# Side-chain replacements in a minibinder against PqqD

The target is pyrroloquinoline quinone biosynthesis protein D (PqqD) from Hyphomicrobiales. The site is a set of strands and their neighboring loops.

Target sequence: MTLRRERALVSQASLPAFKPHVRLQFDPVRGAWALLSPEKVFWPDEVSLDILRLCDGHNSMEQIQQRLAAQYEAPADEIAHDVEAFMQEWSDRSLVTL

Starting binder, an 88-residue helical design: GLKKLKERIKKNPKESEKLLLLSLNMRLYAFGEASEESLEKFISKLMKGDEKKTKELMKLVKKYADAYKKGAKKEDYVEEYYEFVFMQ

The two are predicted to dock like this:
Amino acid sequence: MTLRRERALVSQASLPAFKPHVRLQFDPVRGAWALLSPEKVFWPDEVSLDILRLCDGHNSMEQIQQRLAAQYEAPADEIAHDVEAFMQEWSDRSLVTL
Amino acid sequence: GLKKLKERIKKNPKESEKLLLLSLNMRLYAFGEASEESLEKFISKLMKGDEKKTKELMKLVKKYADAYKKGAKKEDYVEEYYEFVFMQ
């Protein structure tokens, strides 16, 4: 019997936040930011870090996309799909809530 | 100190990820976010199922979890964790 999982789907009104026990932490030895969970360490690239720094439960997906578009001097619609795909993947990995 | 620990981490980068995970799990335990059982499962995996080493590291972690709640600095316990985890 296959376990059924309710998949949280990203929407423009979603308010992404780290799951409990997930931390973004700078490692001065490596000179890099790690995303820590109880069982795994991740080393996000610079774009992923820019997204993750906005995952505070207070920025909607729309606000995240607008802020990144301004930062990258790019149209929001050019960024939106990538930000949505990123957030969906991290929600699917149980690293963020929506 | 920290300089000696930093040099050891540079020589053993994969192993030093274990210190990051141990530090997180200790903090989660210290503030009641993880049970003693969850901590023990993590430490047992880290010690590859060795019951004696698991018990010894559990004692150390619980000691420093209490100290951490009282404001102990990372340097006061991280080197001892490193010696236990990677030099045993």

The target's strands contribute R23, Q25, D27, L36, S37, K40 and V41, and its loops add P20, H21, P28, V29, R30, P38, E39 and W43. The binder meets them mainly with helix 2.

All structures and outcomes here are computed predictions, so real binding may differ. Each variant is built on, and compared with, the best design so far, called the reference.

## K6Y/F31E

After K6Y/F31E, predicted affinity is far higher than at the start. In helix 1, Y6 rests against target V29, as the lysine did. In helix 2, F31 has no steady contact, whereas E31 forms a salt bridge with target R23, taking over from binder E33. Either the ring or the relocated charge could explain the gain. Both go into the new reference.

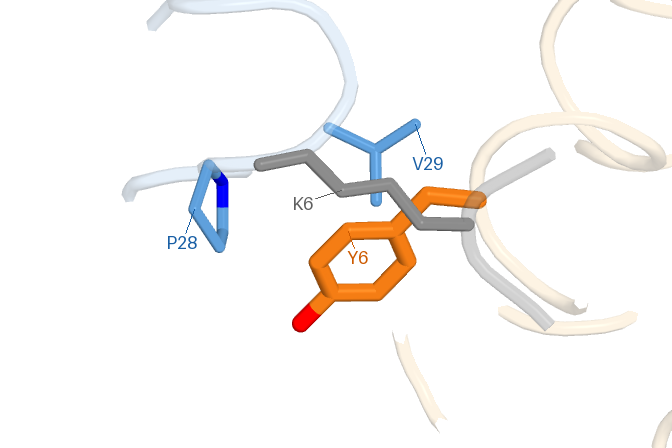
K6Y beside target P28 and V29, with the old side chain gray, the new one orange and target residues blue. Dashes in these pictures mark polar contacts in a single prediction; the text follows the consensus of the predictions, so the two can differ.

## E17G

The E17G variant is predicted to bind far more weakly than the reference. E17, in helix 2, lies against target V41 and hydrogen-bonds to target W43. With glycine, the binder cannot be placed reliably. Removing that side chain and loosening the helix probably both hurt, and E17 stays.

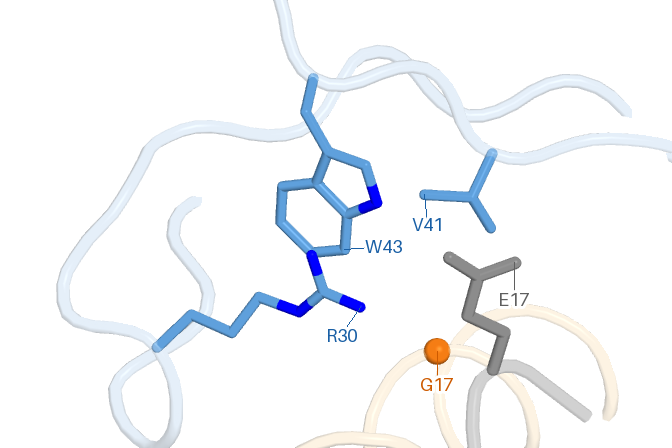
E17G with target R30, V41 and W43.

## R27E

If R27E is introduced, the expected result is little change in binding. In helix 2, R27 hydrogen-bonds to target Q25 but sits near the like charge of target R23. Glutamate trades that arrangement for a salt bridge with R23. Binder L20 also gains contact with target D27, while binder S16 loses its hydrogen bond to target R30. The gains and losses may cancel, and R27 stays.

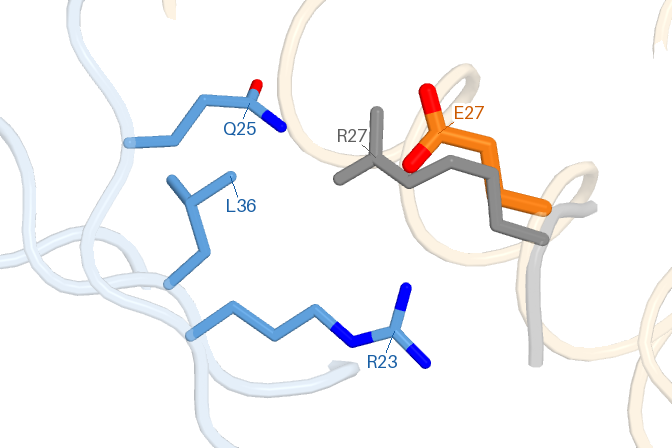
R27E with target R23, Q25 and L36.

## K74Y

Swapped into the reference, K74Y boosts predicted binding. K74, in helix 5, makes no lasting contact, but tyrosine reaches target P28, as binder Y6 now does too. Aromatic faces sit well against proline rings, which may explain the benefit. Binder E17 adds a salt bridge to target R30 and packing against W43, while binder L20 leaves target V41. Y74 is carried forward.

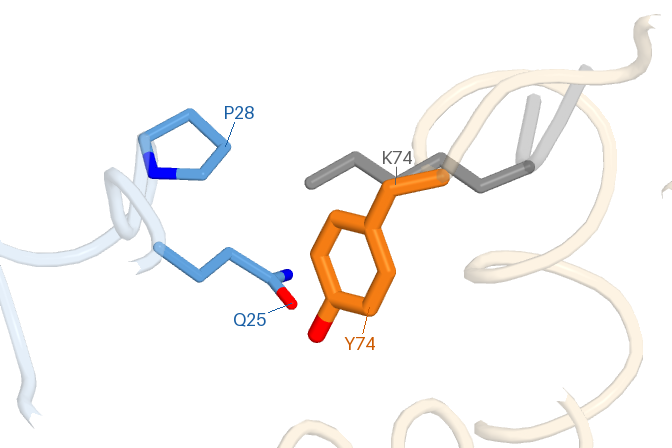
K74Y with target Q25 and P28.

## S23A

After S23A, modelled affinity is lower. S23, in helix 2, only grazes target Q25, and alanine has no steady contact. Binder E17 also stops packing against target W43. Alanine usually suits helices, so the hydroxyl may matter, but these contacts hardly explain the loss. Serine is retained.

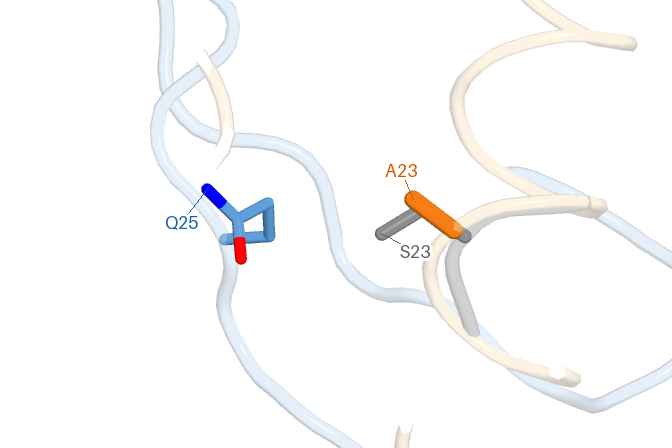
S23A with target Q25.

## Y6L/L24W

With Y6L/L24W, the binder is expected to bind much more weakly than the reference. Y6 covers target P28 and V29, whereas leucine just brushes V29. In helix 2, L24 nestles among target R23, L36, S37 and P38. Tryptophan gives up P38 but adds packing and a backbone hydrogen bond at target H21. Binder S16 loses its bond to target R30.

Thinner packing at position 6 or excess bulk at 24 could be responsible. Neither replacement is kept.

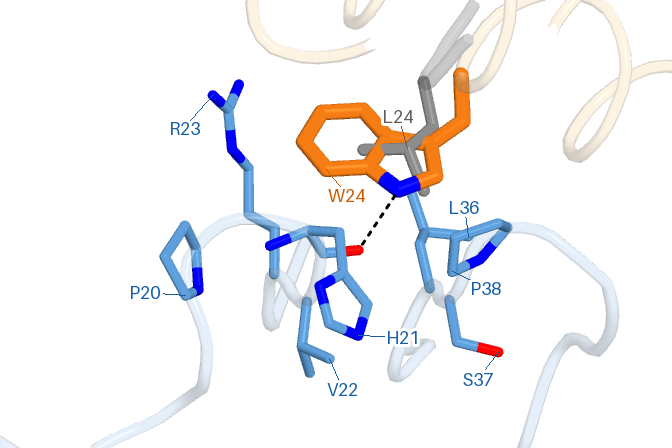
L24W with target H21, R23, L36, S37 and P38.

## S16N

If S16N is introduced, binding is predicted to improve. In helix 2, S16 hydrogen-bonds to target D27 and R30 and touches V29. Asparagine keeps the D27 and V29 contacts. Binder P13 and E17 also let go of target R30, and E17 stops packing against target W43.

The amide may fit D27 better, though the contacts alone do not explain the gain. This variant becomes the reference.

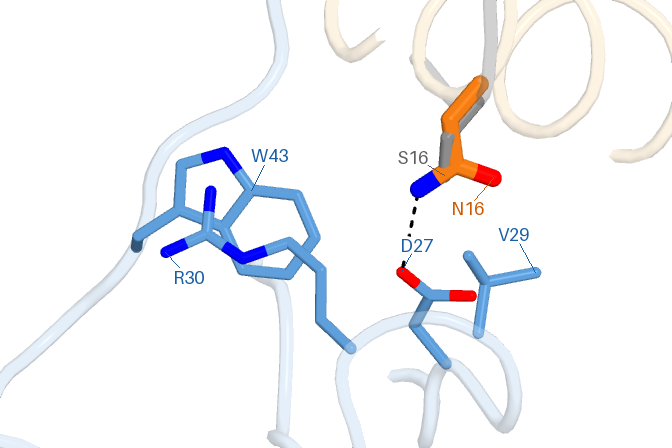
S16N with target D27, V29, R30 and W43.

## F42D/K45F

Placed in the reference, F42D/K45F impairs computed binding. In helix 3, F42 and K45 skim target P38 and E39, respectively, and neither replacement holds a contact. Binder S23 and R27 gain interactions, but hydrogen bonds from binder E17 to target W43 and binder N25 to the target P38 backbone disappear. Adding an acid and removing a base near target E39 may be unfavorable. The pair is dropped.

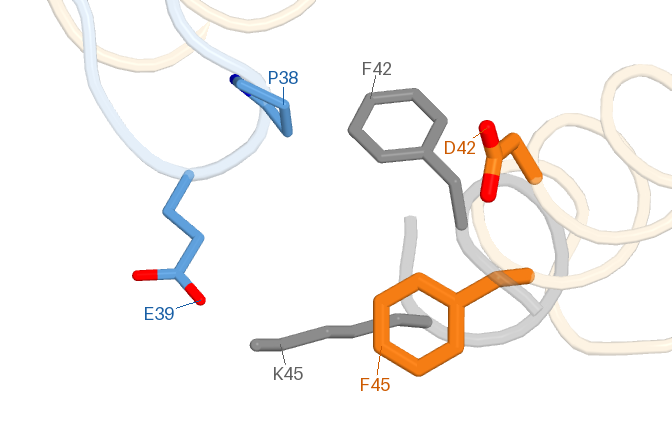
F42D/K45F with target P38 and E39.

## Y6K/L28M

After Y6K/L28M, predicted affinity falls sharply. Lysine at position 6 keeps target V29 but loses P28, and binder K10 and N16 both slip off V29. In helix 2, methionine retains the contact L28 makes with target H21 and adds P38, while binder E33 gains interactions with target H21 and R23.

Poorer coverage of the target's P28 and V29 is a plausible cause, but the more flexible methionine could contribute. The reference stands.

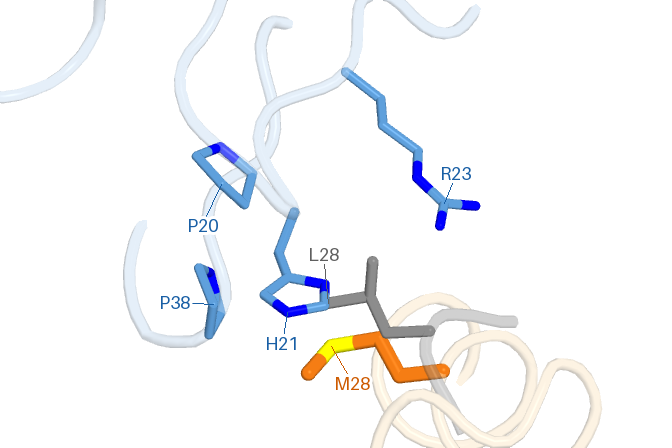
L28M with target P20, H21, R23 and P38.

## S23Q

The S23Q variant is modelled as binding far more weakly than the reference. Glutamine, like serine, makes only glancing contact with target Q25, so the contacts leave the drop unexplained. Together with the alanine result, it suggests a preference for something both small and polar. S23 stays.

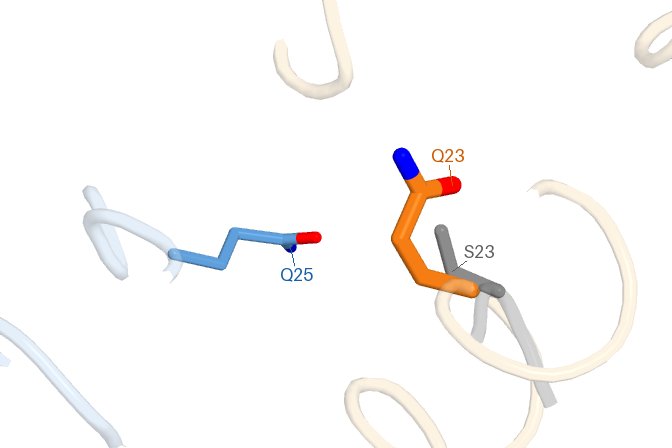
S23Q with target Q25.

## E17L

If E17L is introduced, weaker binding is expected. Leucine lies against target V41 and W43 but cannot make glutamate's hydrogen bond to W43. Binder L20 loses target L36 and W43, and binder N25 loses its bond to the target backbone, although binder S23 and R27 gain contacts. The penalty is milder than with glycine, suggesting that packing replaces part of what glutamate offers. E17 is retained.

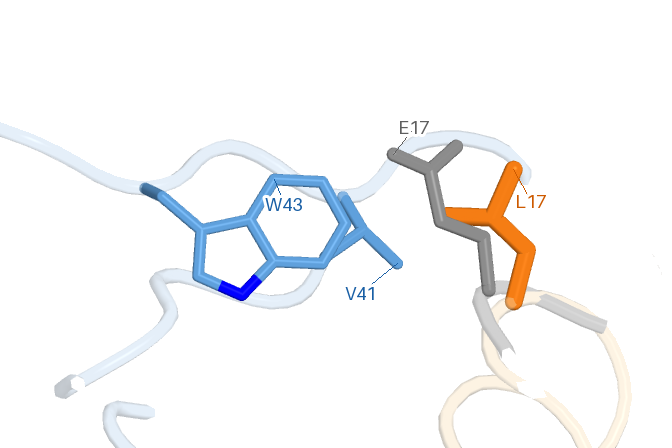
E17L with target V41 and W43.

## N16Y/L20Y

Swapped into the reference, N16Y/L20Y severely impairs predicted binding. N16 ordinarily meets target D27 and V29, while L20, a turn along helix 2, sits against target D27, L36 and W43. With both tyrosines, no dependable binding arrangement emerges. Crowding is plausible, though this pair alone cannot show where. It is discarded.

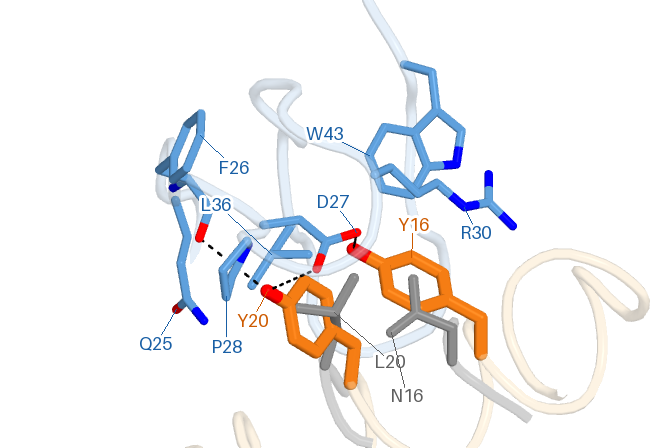
N16Y/L20Y with target D27, P28, R30, L36 and W43.

## L20Y

After L20Y alone, computed affinity is far lower. Leucine's fit against target D27, L36 and W43 again gives way to an uncertain placement, so this replacement is enough to disrupt the modelled complex. The space probably cannot take a long, rigid ring with a polar tip. L20 stays.

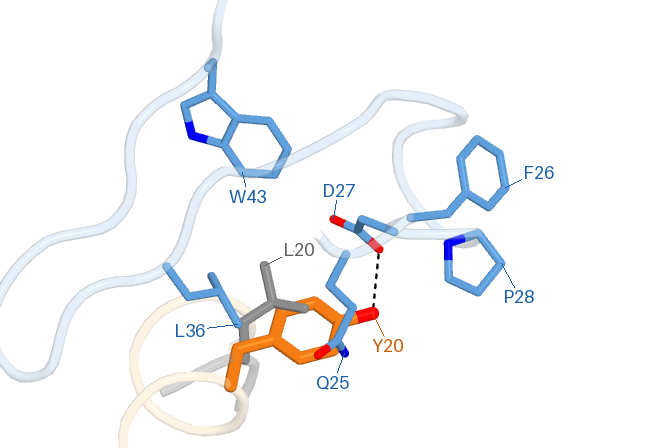
L20Y with target Q25, D27, L36 and W43.

## E17F/L20H

With E17F/L20H, the binder is predicted to bind much more weakly than the reference. Phenylalanine cannot reproduce the hydrogen bond from E17 to target W43, and histidine puts a polar ring where leucine meets target L36 and W43. Either could hurt, but the complex is too uncertain to assign new contacts. Neither is kept.

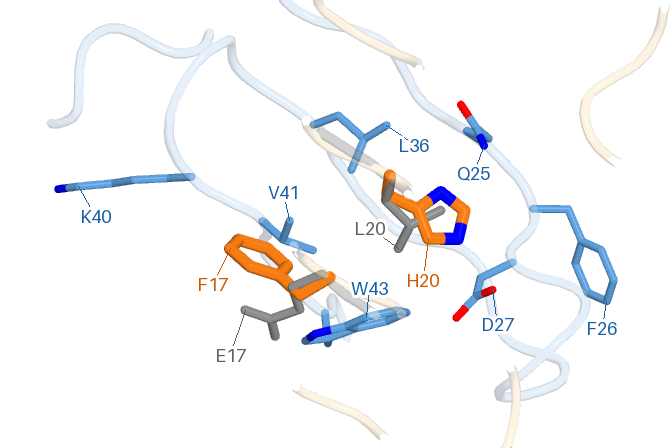
E17F/L20H laid onto the reference's pose, with target D27, L36, V41 and W43.

## L28N

If L28N is introduced, the prediction is a large loss of binding. Both side chains touch target H21, so the contact pattern does not account for it. Asparagine may offer too little nonpolar surface to the histidine ring, and it favors helices less than leucine does. L28 remains.

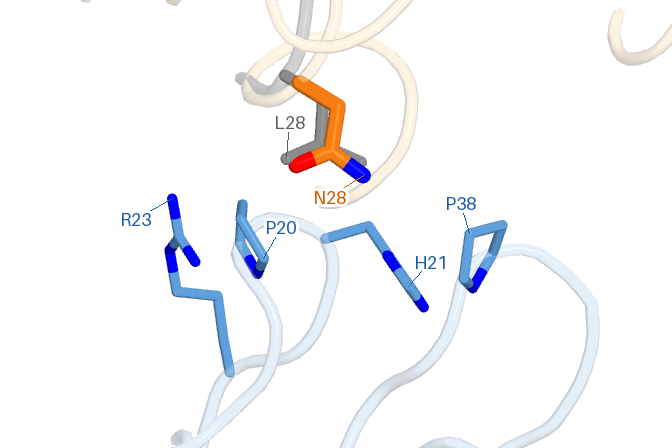
L28N with target P20, H21, R23 and P38.

## N16Y

Placed in the reference by itself, N16Y greatly weakens modelled binding. Tyrosine preserves the hydrogen bond to target D27 and the contact with V29, and also presses against D27. However, binder Y6 loses target P28 and binder L20 loses target D27. Since serine and asparagine both fare better, the ring probably displaces its neighbors. N16 stays.

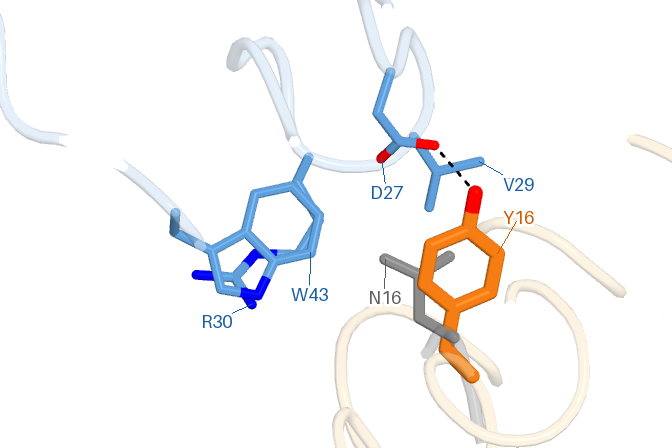
N16Y with target D27, V29, R30 and W43.

## E33N

After E33N, predicted affinity is about the same. This binder loop position makes a backbone hydrogen bond to target H21 with either residue. With binder E31 already pairing with target R23, the charge at 33 seems dispensable. The reference keeps E33.

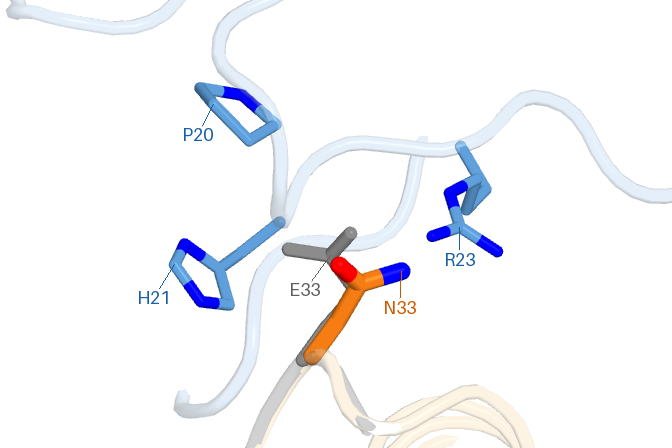
E33N with target P20, H21 and R23.

## The resulting design

The best design carries K6Y/S16N/F31E/K74Y. It is predicted to bind far better than the start, with a confidently modelled interface.

Final sequence: GLKKLYERIKKNPKENEKLLLLSLNMRLYAEGEASEESLEKFISKLMKGDEKKTKELMKLVKKYADAYKKGAKYEDYVEEYYEFVFMQ

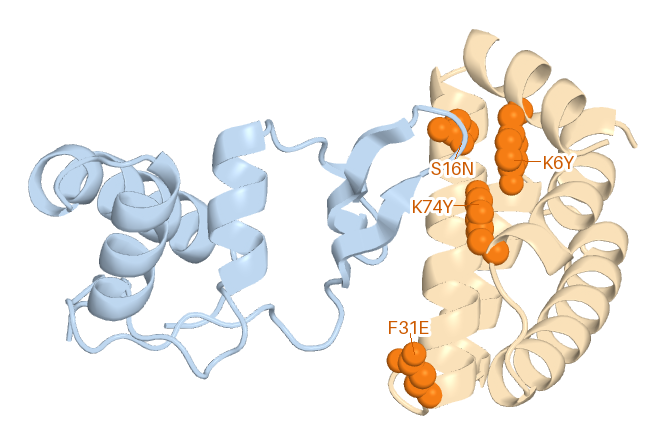
The whole final complex, with the target pale blue, the binder pale orange and side chains that differ from the start as orange spheres.

## What this target wants from a binder

The predictions favor a helix 2 that lays leucines along the site. Binder L20 meets target L36 and W43, binder L24 meets target R23 and L36 through P38, and binder L28 meets target H21. Binder L21 and N25 also make contact, though neither is varied here.

Around them, the favored polar residues are asparagine at 16 for target D27, glutamate at 17 for target W43, and serine at 23. Tyrosine at 74 is favored against target P28. Tyrosine at 6, over target P28 and V29, and glutamate at 31, opposite target R23, are supported as a pair. Binder positions 27 and 33 tolerate the replacements tried.

The predictions argue against bulky rings at 16 and 20, glycine or leucine at 17, alanine or glutamine at 23, and asparagine at 28. They favor side chains that fit without disturbing their neighbors, since an added contact can still accompany much weaker predicted binding.